# Mutating a nanobody against an HTH LuxR-type domain

The target was an HTH LuxR-type domain-containing protein from the Terrabacteria group.

Target sequence: MGRSLSQREIEILRHVALGETSKEIAIALGIGERTVNWHIGKAFHKLGAGSRAEAVALAMEQGIVRRPHDSRTEP

Starting nanobody, numbered sequentially along the chain: EVQLVESGGGLVQPGGSLRLSCAASGFTFSNHFMSWVRQAPGKGLEWVSYIIDNGAYTNYADSVKGRFTISRDNSKNTLYLQMNSLRAEDTASYYCARPSGGALGADVWGQGTLVTVSS

Predicted starting complex, target first:
Amino acid sequence: MGRSLSQREIEILRHVALGETSKEIAIALGIGERTVNWHIGKAFHKLGAGSRAEAVALAMEQGIVRRPHDSRTEP
Amino acid sequence: EVQLVESGGGLVQPGGSLRLSCAASGFTFSNHFMSWVRQAPGKGLEWVSYIIDNGAYTNYADSVKGRFTISRDNSKNTLYLQMNSLRAEDTASYYCARPSGGALGADVWGQGTLVTVSS
Repeated sequence: MGRSLSQREIEILRHVALGETSKEIAIALGIGERTVNWHIGKAFHKLGAGSRAEAVALAMEQGIVRRPHDSRTEP
Repeated sequence: EVQLVESGGGLVQPGGSLRLSCAASGFTFSNHFMSWVRQAPGKGLEWVSYIIDNGAYTNYADSVKGRFTISRDNSKNTLYLQMNSLRAEDTASYYCARPSGGALGADVWGQGTLVTVSS
């Protein structure tokens, strides 16, 4: 458990799961793109990911991020 | 045919420097995170360094932090490891690896390049 993700890392992973780029995440969160990349890099390394797509898959497997979905039925 | 090919290893004196290169082909290099991993003679694999796809985050094993620098040039499909202040304990085969499957794995490995640090 020694490498748990921070709340900020989890928040950013949710945006990555939606397919957002670091620039888009930076705009959405009101922070610098370099700051986003730093948090992403820490999160990806903690997950052992080899790509952004794999990072999302690992986060979903661990229950950190819910699978992004369109509405399955009229909400 | 996904391929990683390391180069730049050799014999160097303690305190010296070497720069390793890893040429990638057969995949979209700029979409993948990369690692350096080493294996000292008679020992297991030791993770050395990690870099994400755009190069904006890097990390290092404590044993090399401050002495080694990972970098990449996505326009040349090449990963680098700058090794400074080399010590005898850095003697190992150095492998370029494409991480996959969590902390334990890589799905593509190079053939390795031998670095020998000796007087």

All structures and binding effects described here came from computation, not from measurement.

## 1. I52S and S100R

The I52S/S100R variant, modelled with the target, seemed a weaker binder than the starting design, which remained the incumbent (the best design so far). Ile52 in the binder's CDR2 had packed against target Gly41, while Ser100 in CDR3 had grazed target Glu54. The variant could not be placed reliably, and neither mutation could be blamed separately.

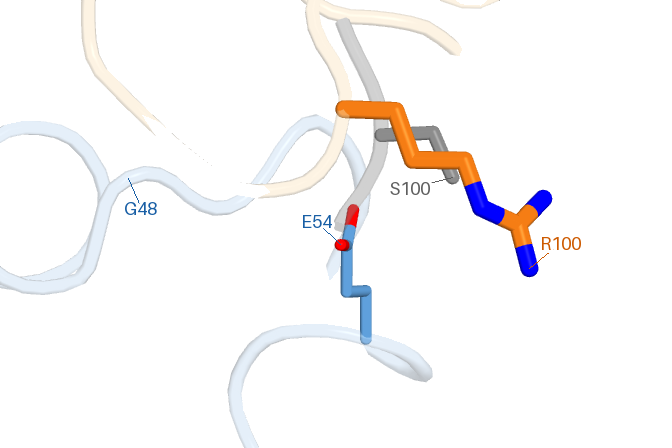
S100R is shown near target Gly48 and Glu54, with the old side chain gray, the new one orange and target residues blue. Throughout, dashed lines are the polar contacts of just the one model drawn; the description keeps to bonds found in a majority of the models.

## 2. I52L

The I52L variant was predicted to engage the target about as strongly as the incumbent did, and was not kept. Leucine preserved the packing against target Gly41 and also reached Phe44. Either hydrophobic isomer apparently suited this helix surface.

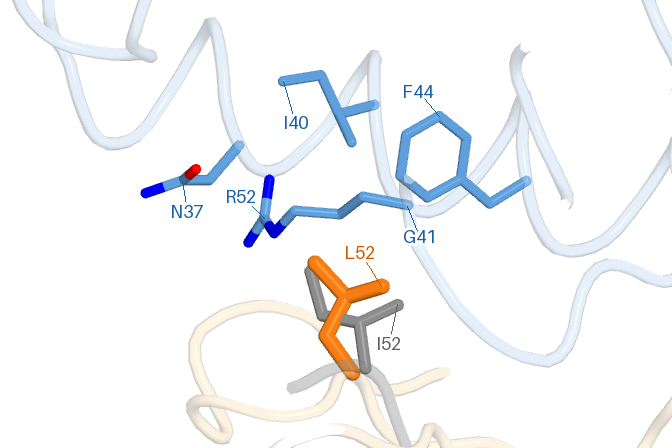
I52L is shown with target Asn37, Gly41, Phe44 and Arg52.

## 3. Y50E and S100D

The affinity of the Y50E/S100D variant was estimated to be far below the incumbent's, and no reliable pose emerged. Tyr50 in CDR2 had rested against target His45 and hydrogen-bonded to the backbone of Ala49. Glutamate removed that ring, while aspartate put a negative charge near target Glu54. Either could have been costly.

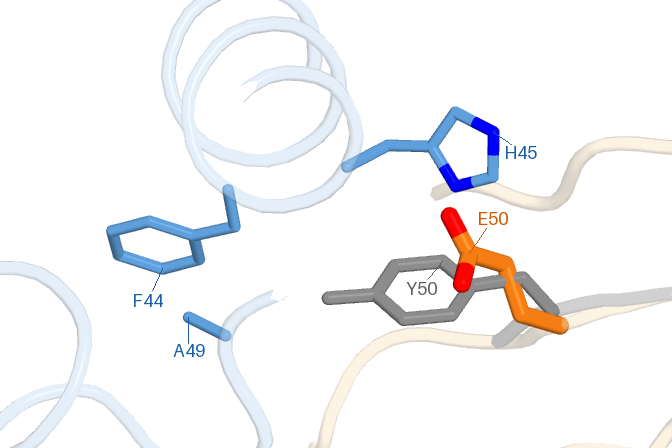
Y50E, overlaid on the earlier design's pose, is shown with target Phe44, His45 and Ala49.

## 4. Y57Q and S100R

For Y57Q with S100R, the prediction was much worse binding. Tyr57 in CDR2 had lain across target Trp38, Gly41 and Lys42, a surface that flexible, polar glutamine would probably cover less well. However, the pose was uncertain and position 100 had also changed, so the cause was unresolved.

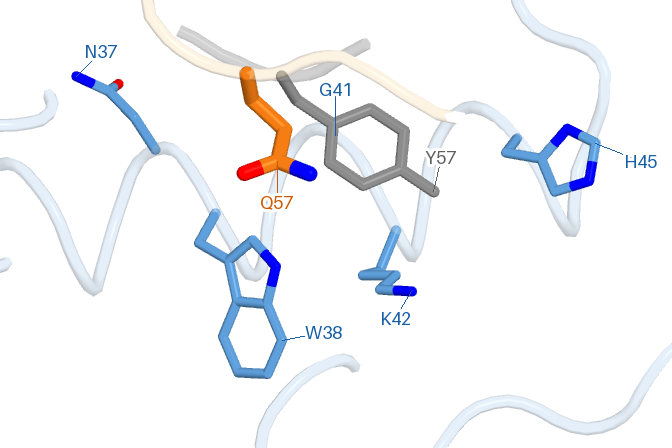
Y57Q is shown with target Trp38, Gly41, Lys42 and nearby residues.

## 5. H32F

H32F was predicted to enhance affinity, and the variant became the incumbent. His32 in CDR1 had only brushed target Gly50, whereas phenylalanine packed against Ser51. Binder Tyr50 also gained a hydrogen bond to the backbone of target Phe44. The larger, nonpolar ring may have seated the binder better against the target's loop.

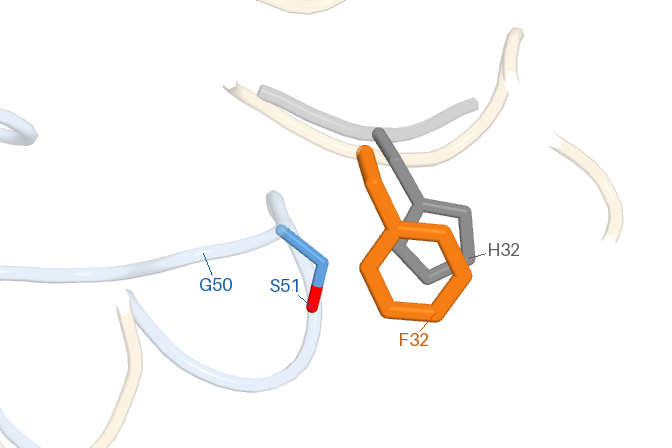
H32F is shown beside target Gly50 and Ser51.

## 6. F33T and N54L

In modelling, the F33T/N54L variant appeared to be a far weaker binder than the incumbent and had no dependable pose. Phe33 in CDR1 had packed against target Phe44 and the stretch from Ala49 to Arg52, with a backbone hydrogen bond to Gly50. Asn54 in CDR2 had only skimmed target Asn37 and Arg52. Losing the ring was the likelier cause, though the mutations were not separated.

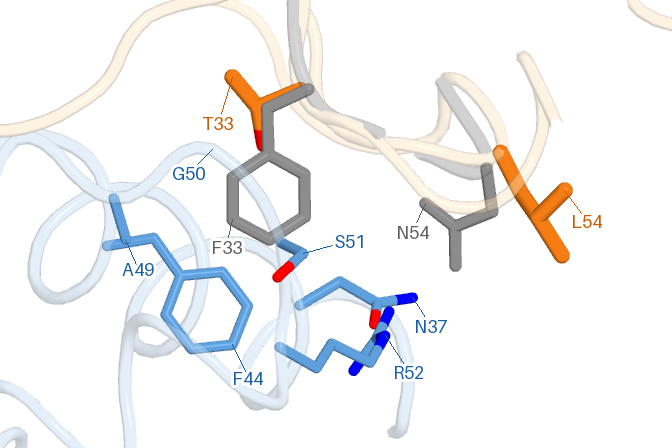
F33T and N54L, overlaid on the earlier pose, are shown with target Asn37, Phe44 and Ala49 to Arg52.

## 7. N59K and S100A

The N59K/S100A variant was computed to engage the target much less strongly than the incumbent did. Lysine at CDR2 position 59 packed against target His45, as asparagine had. Binder Ser100 by now formed a hydrogen bond to target Glu54, which alanine, lacking a hydroxyl, could not retain. That loss offered an explanation, but the added charge might also have mattered.

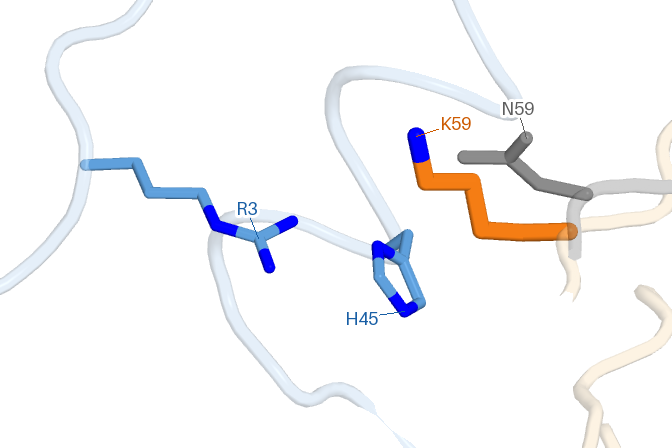
N59K is shown with target Arg3 and His45.

## 8. G102F

The G102F variant's estimated affinity was higher than the incumbent's, and it took over with both Phe32 and Phe102. Gly102 in CDR3 had made only glancing contact with target Leu47, Gly48 and Leu58. Phenylalanine packed against target Glu54, Ala57 and Leu58, probably burying nonpolar helix surface that glycine had left uncovered.

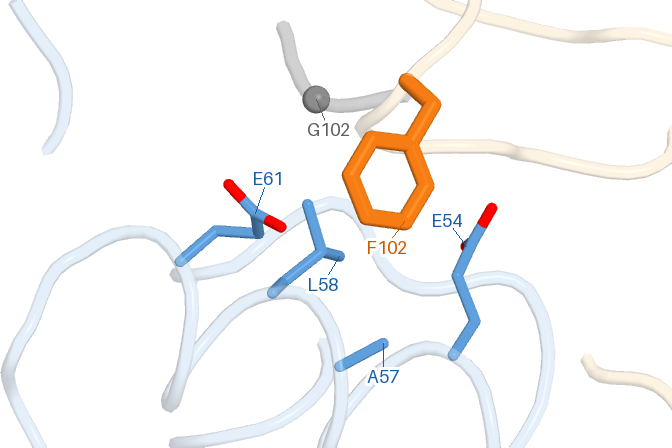
G102F is shown with target Glu54, Ala57, Leu58 and Glu61, with the old binder overlaid on the new pose.

## 9. N31I

For N31I, the forecast was little change in binding, and the incumbent stayed. Asn31 in CDR1 had grazed target Gly50 and Ser51, and isoleucine added only a faint touch on Arg52. The position seemed too peripheral to reward extra hydrophobicity.

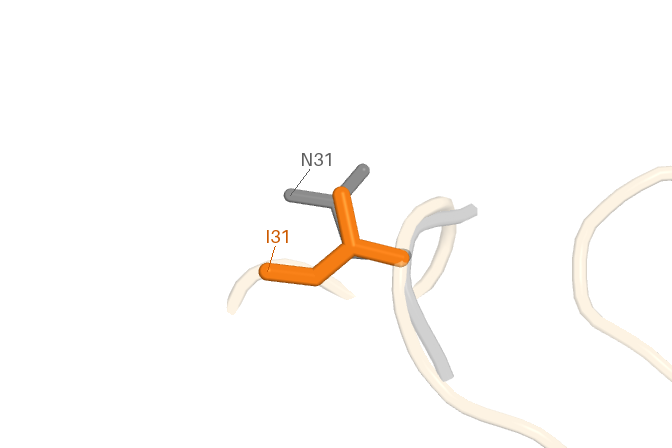
N31I is shown, with no target residue close enough to be drawn.

## 10. S100R

S100R alone was predicted to reduce affinity sharply. Despite its complementary charge, arginine replaced serine's hydrogen bond to target Glu54 with mere grazing of Glu54 and Gly48. Binder Phe102 gained packing against target Leu47 and Gly48, but binder Phe32 and Ile52 lost theirs, and Tyr50 lost its bond to target Phe44. The long side chain apparently disturbed the wider interface.

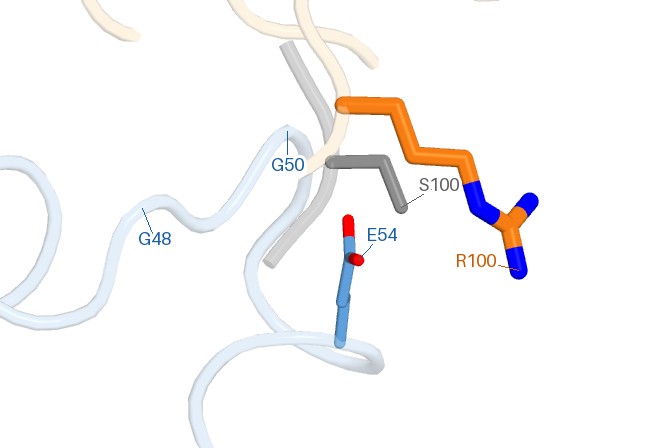
S100R is shown with target Gly48, Gly50 and Glu54.

## 11. F32L

The modelled F32L variant seemed a far weaker binder than the incumbent. Leucine gave up the packing against target Ser51 and scarcely reached Gly50. In CDR3, Pro99 gained packing against target Gly50 and Ser100 a backbone bond to Gly48, but Gly101 lost its bond to Glu54. Hydrophobicity without the ring's shape appeared insufficient.

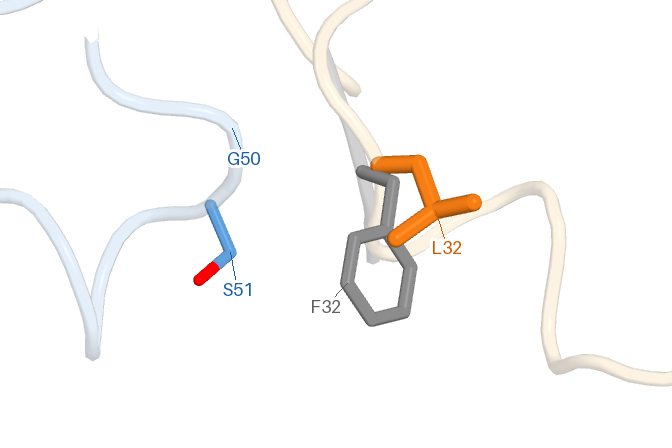
F32L is shown beside target Gly50 and Ser51.

## 12. Y57F and L104N

The Y57F/L104N variant was predicted to engage the target more strongly than the incumbent did, and both mutations were carried forward. Phe57 covered target Trp38, Gly41 and Lys42, as tyrosine had, and neither residue at CDR3 position 104 made lasting contact. Binder Phe102 gained a backbone hydrogen bond to target Glu54, while binder Ile52 lost its packing against Gly41. This comparison could not apportion the credit.

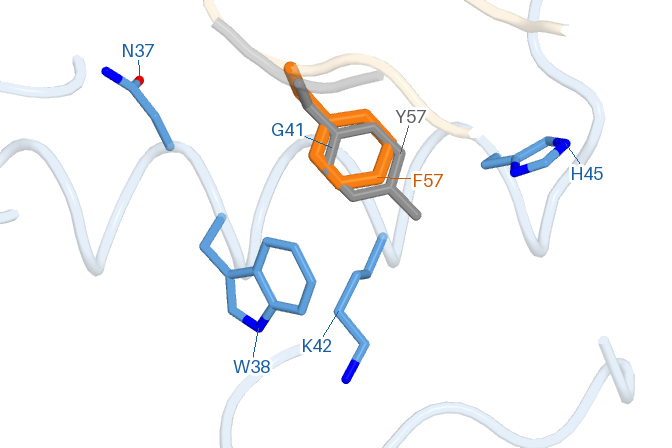
Y57F is shown with target Trp38, Gly41, Lys42 and nearby residues.

## 13. F57Y

The affinity of the F57Y revertant was estimated to be far lower than the incumbent's. With Asn104 held constant, this isolated a preference for phenylalanine. Both rings packed against target Trp38, Gly41 and Lys42, so those contacts did not explain it. The hydroxyl may have shifted the fit, since binder Asp53 lost packing against target Arg52 while Ser100 gained a backbone bond to Gly48.

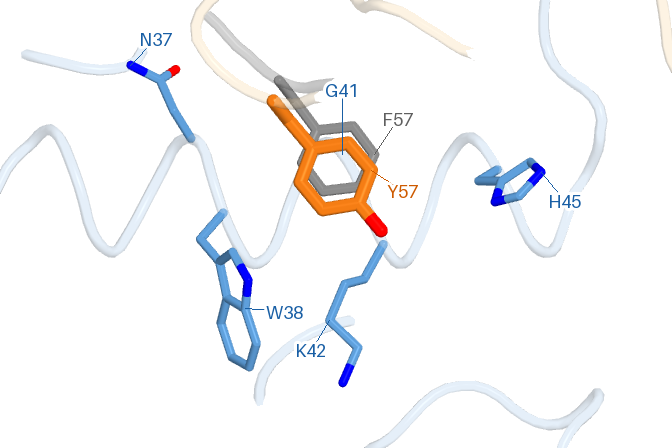
F57Y is shown with target Trp38, Gly41, Lys42 and nearby residues.

## 14. N104R

For N104R, binding was expected to be essentially unchanged, and Asn104 was retained. Neither side chain made persistent contact with the target, which probably explained why added length and charge were tolerated.

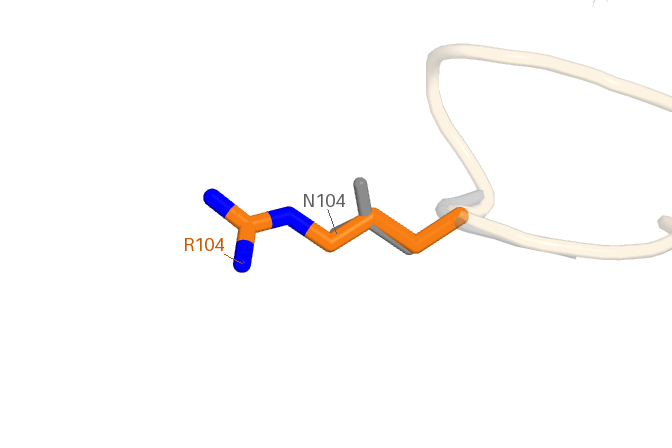
N104R is shown, with no target residue near enough to appear.

## 15. D53Q and S100M

D53Q with S100M was predicted to reduce affinity greatly, and the variant had no trustworthy pose. Asp53 in CDR2 had packed against target Arg52 and formed a salt bridge with it. Neutral glutamine could not supply that charge pairing, and methionine lacked the hydroxyl that Ser100 offered target Glu54. Their separate costs remained unknown.

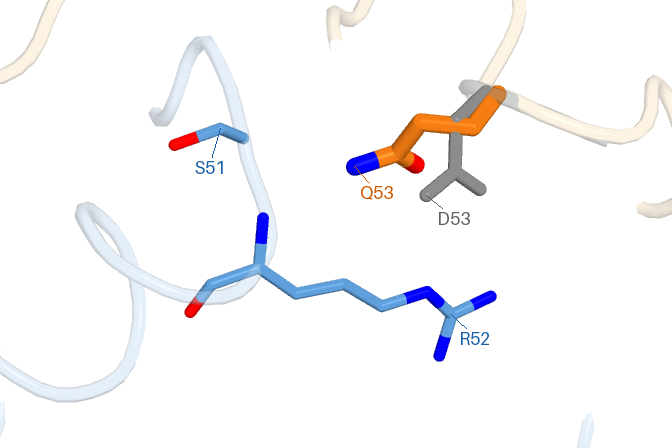
D53Q, overlaid on the earlier pose, is shown with target Ser51 and Arg52.

## 16. F32D

The F32D variant appeared in modelling to be a much weaker binder than the incumbent, and could not be positioned with confidence. A short, charged side chain had replaced the ring that packed against target Ser51. Together with the histidine and leucine results, this suggested a need for a large, nonpolar ring.

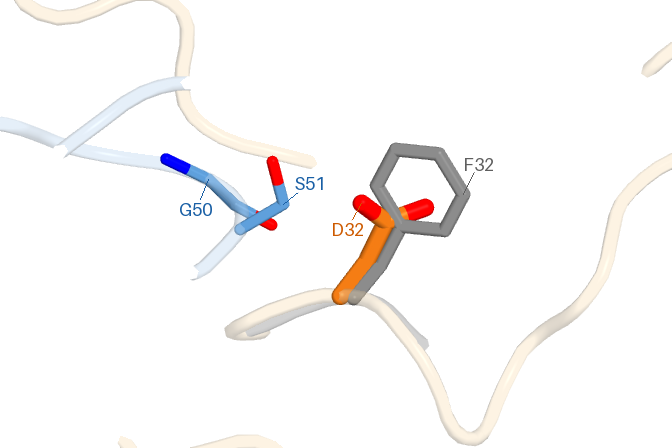
F32D, overlaid on the earlier pose, is shown with target Gly50 and Ser51.

## 17. F33Y

The F33Y variant was computed to engage the target far less strongly than the incumbent did, and its pose was unreliable. Only a hydroxyl had been added. Binder Phe33 had nestled between target Phe44 and the stretch from Ala49 to Arg52, where an extra polar group may have lacked room or a partner.

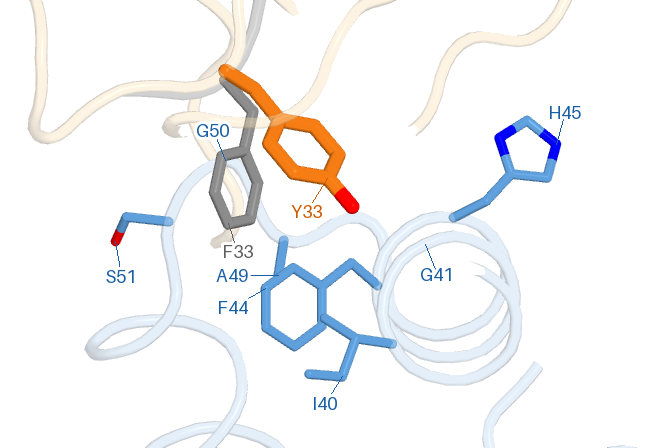
F33Y is shown with target Ile40, Gly41, Phe44, His45 and Ala49 to Ser51.

## 18. A56Q

The A56Q variant's estimated affinity fell far below the incumbent's. Both alanine and glutamine at this CDR2 position packed against target Asn37, so the contacts left the drop unexplained. The longer side chain may have been hard to accommodate.

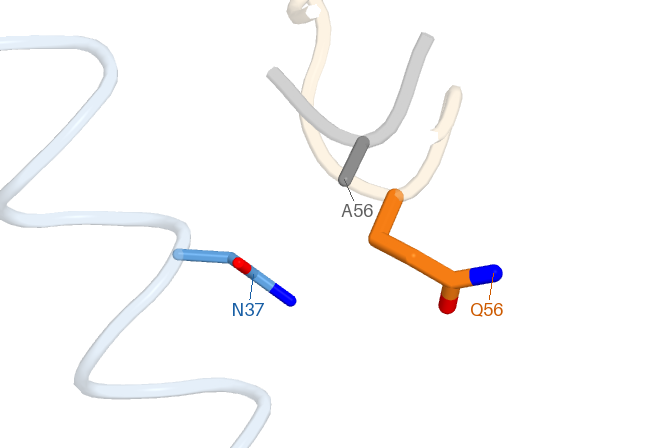
A56Q is shown beside target Asn37.

## 19. S100V

For S100V, the prediction was much worse binding. Valine could not keep serine's hydrogen bond to target Glu54, and only brushed Glu54 and Gly48. Binder Phe32 lost its packing against target Ser51, and Pro99 lost both its packing against Ala49 and its backbone bond to Gly50. As with arginine, replacing the small, polar residue seemed to unsettle other contacts.

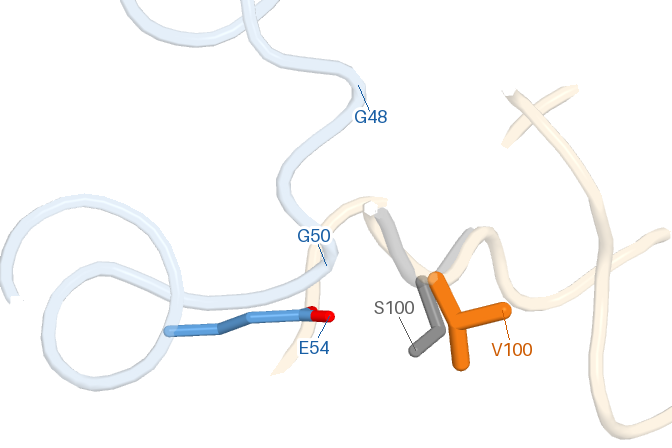
S100V is shown with target Gly48, Gly50 and Glu54.

## The final design and what the target favored

The best design was variant 12, carrying H32F, Y57F, G102F and L104N. It had a confidently modelled interface and was predicted to bind far better than the starting design.

Final sequence: EVQLVESGGGLVQPGGSLRLSCAASGFTFSNFFMSWVRQAPGKGLEWVSYIIDNGAFTNYADSVKGRFTISRDNSKNTLYLQMNSLRAEDTASYYCARPSGFANGADVWGQGTLVTVSS

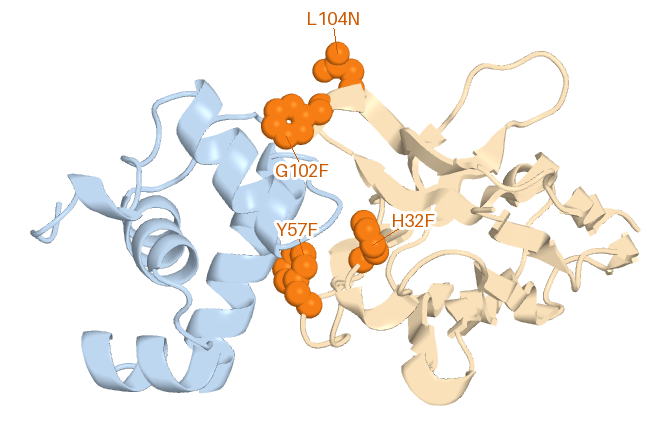
The final complex is shown with the target pale blue, the binder pale orange and the side chains that differ from the start as orange spheres.

The predictions favored phenylalanine at four binder positions: 32 against target Ser51, 33 between Phe44 and the neighboring loop, 57 across Trp38, Gly41 and Lys42, and 102 against Glu54, Ala57, Leu58 and Glu61.

Polar contacts accompanied these rings. Binder Ser100 hydrogen-bonded to target Glu54, and the surrounding CDR3 backbone bonded to Gly48, Gly50 and Glu54. Binder Asp53 paired with target Arg52, Tyr50 bonded to the backbone of Phe44 and Ala49, and Trp47, Tyr50 and Asn59 packed against His45. The evidence for keeping Tyr50, Asp53 and Asn59 was less direct, because each was changed only alongside Ser100, and Trp47 was never varied.

The predictions favored keeping binder position 56 small and position 100 small and polar, as every variant that replaced Ser100 fared worse. They argued against tyrosine at 33 or 57 and against leucine or aspartate at 32. Isoleucine at 31, leucine at 52 and arginine at 104 were tolerated but offered no predicted gain.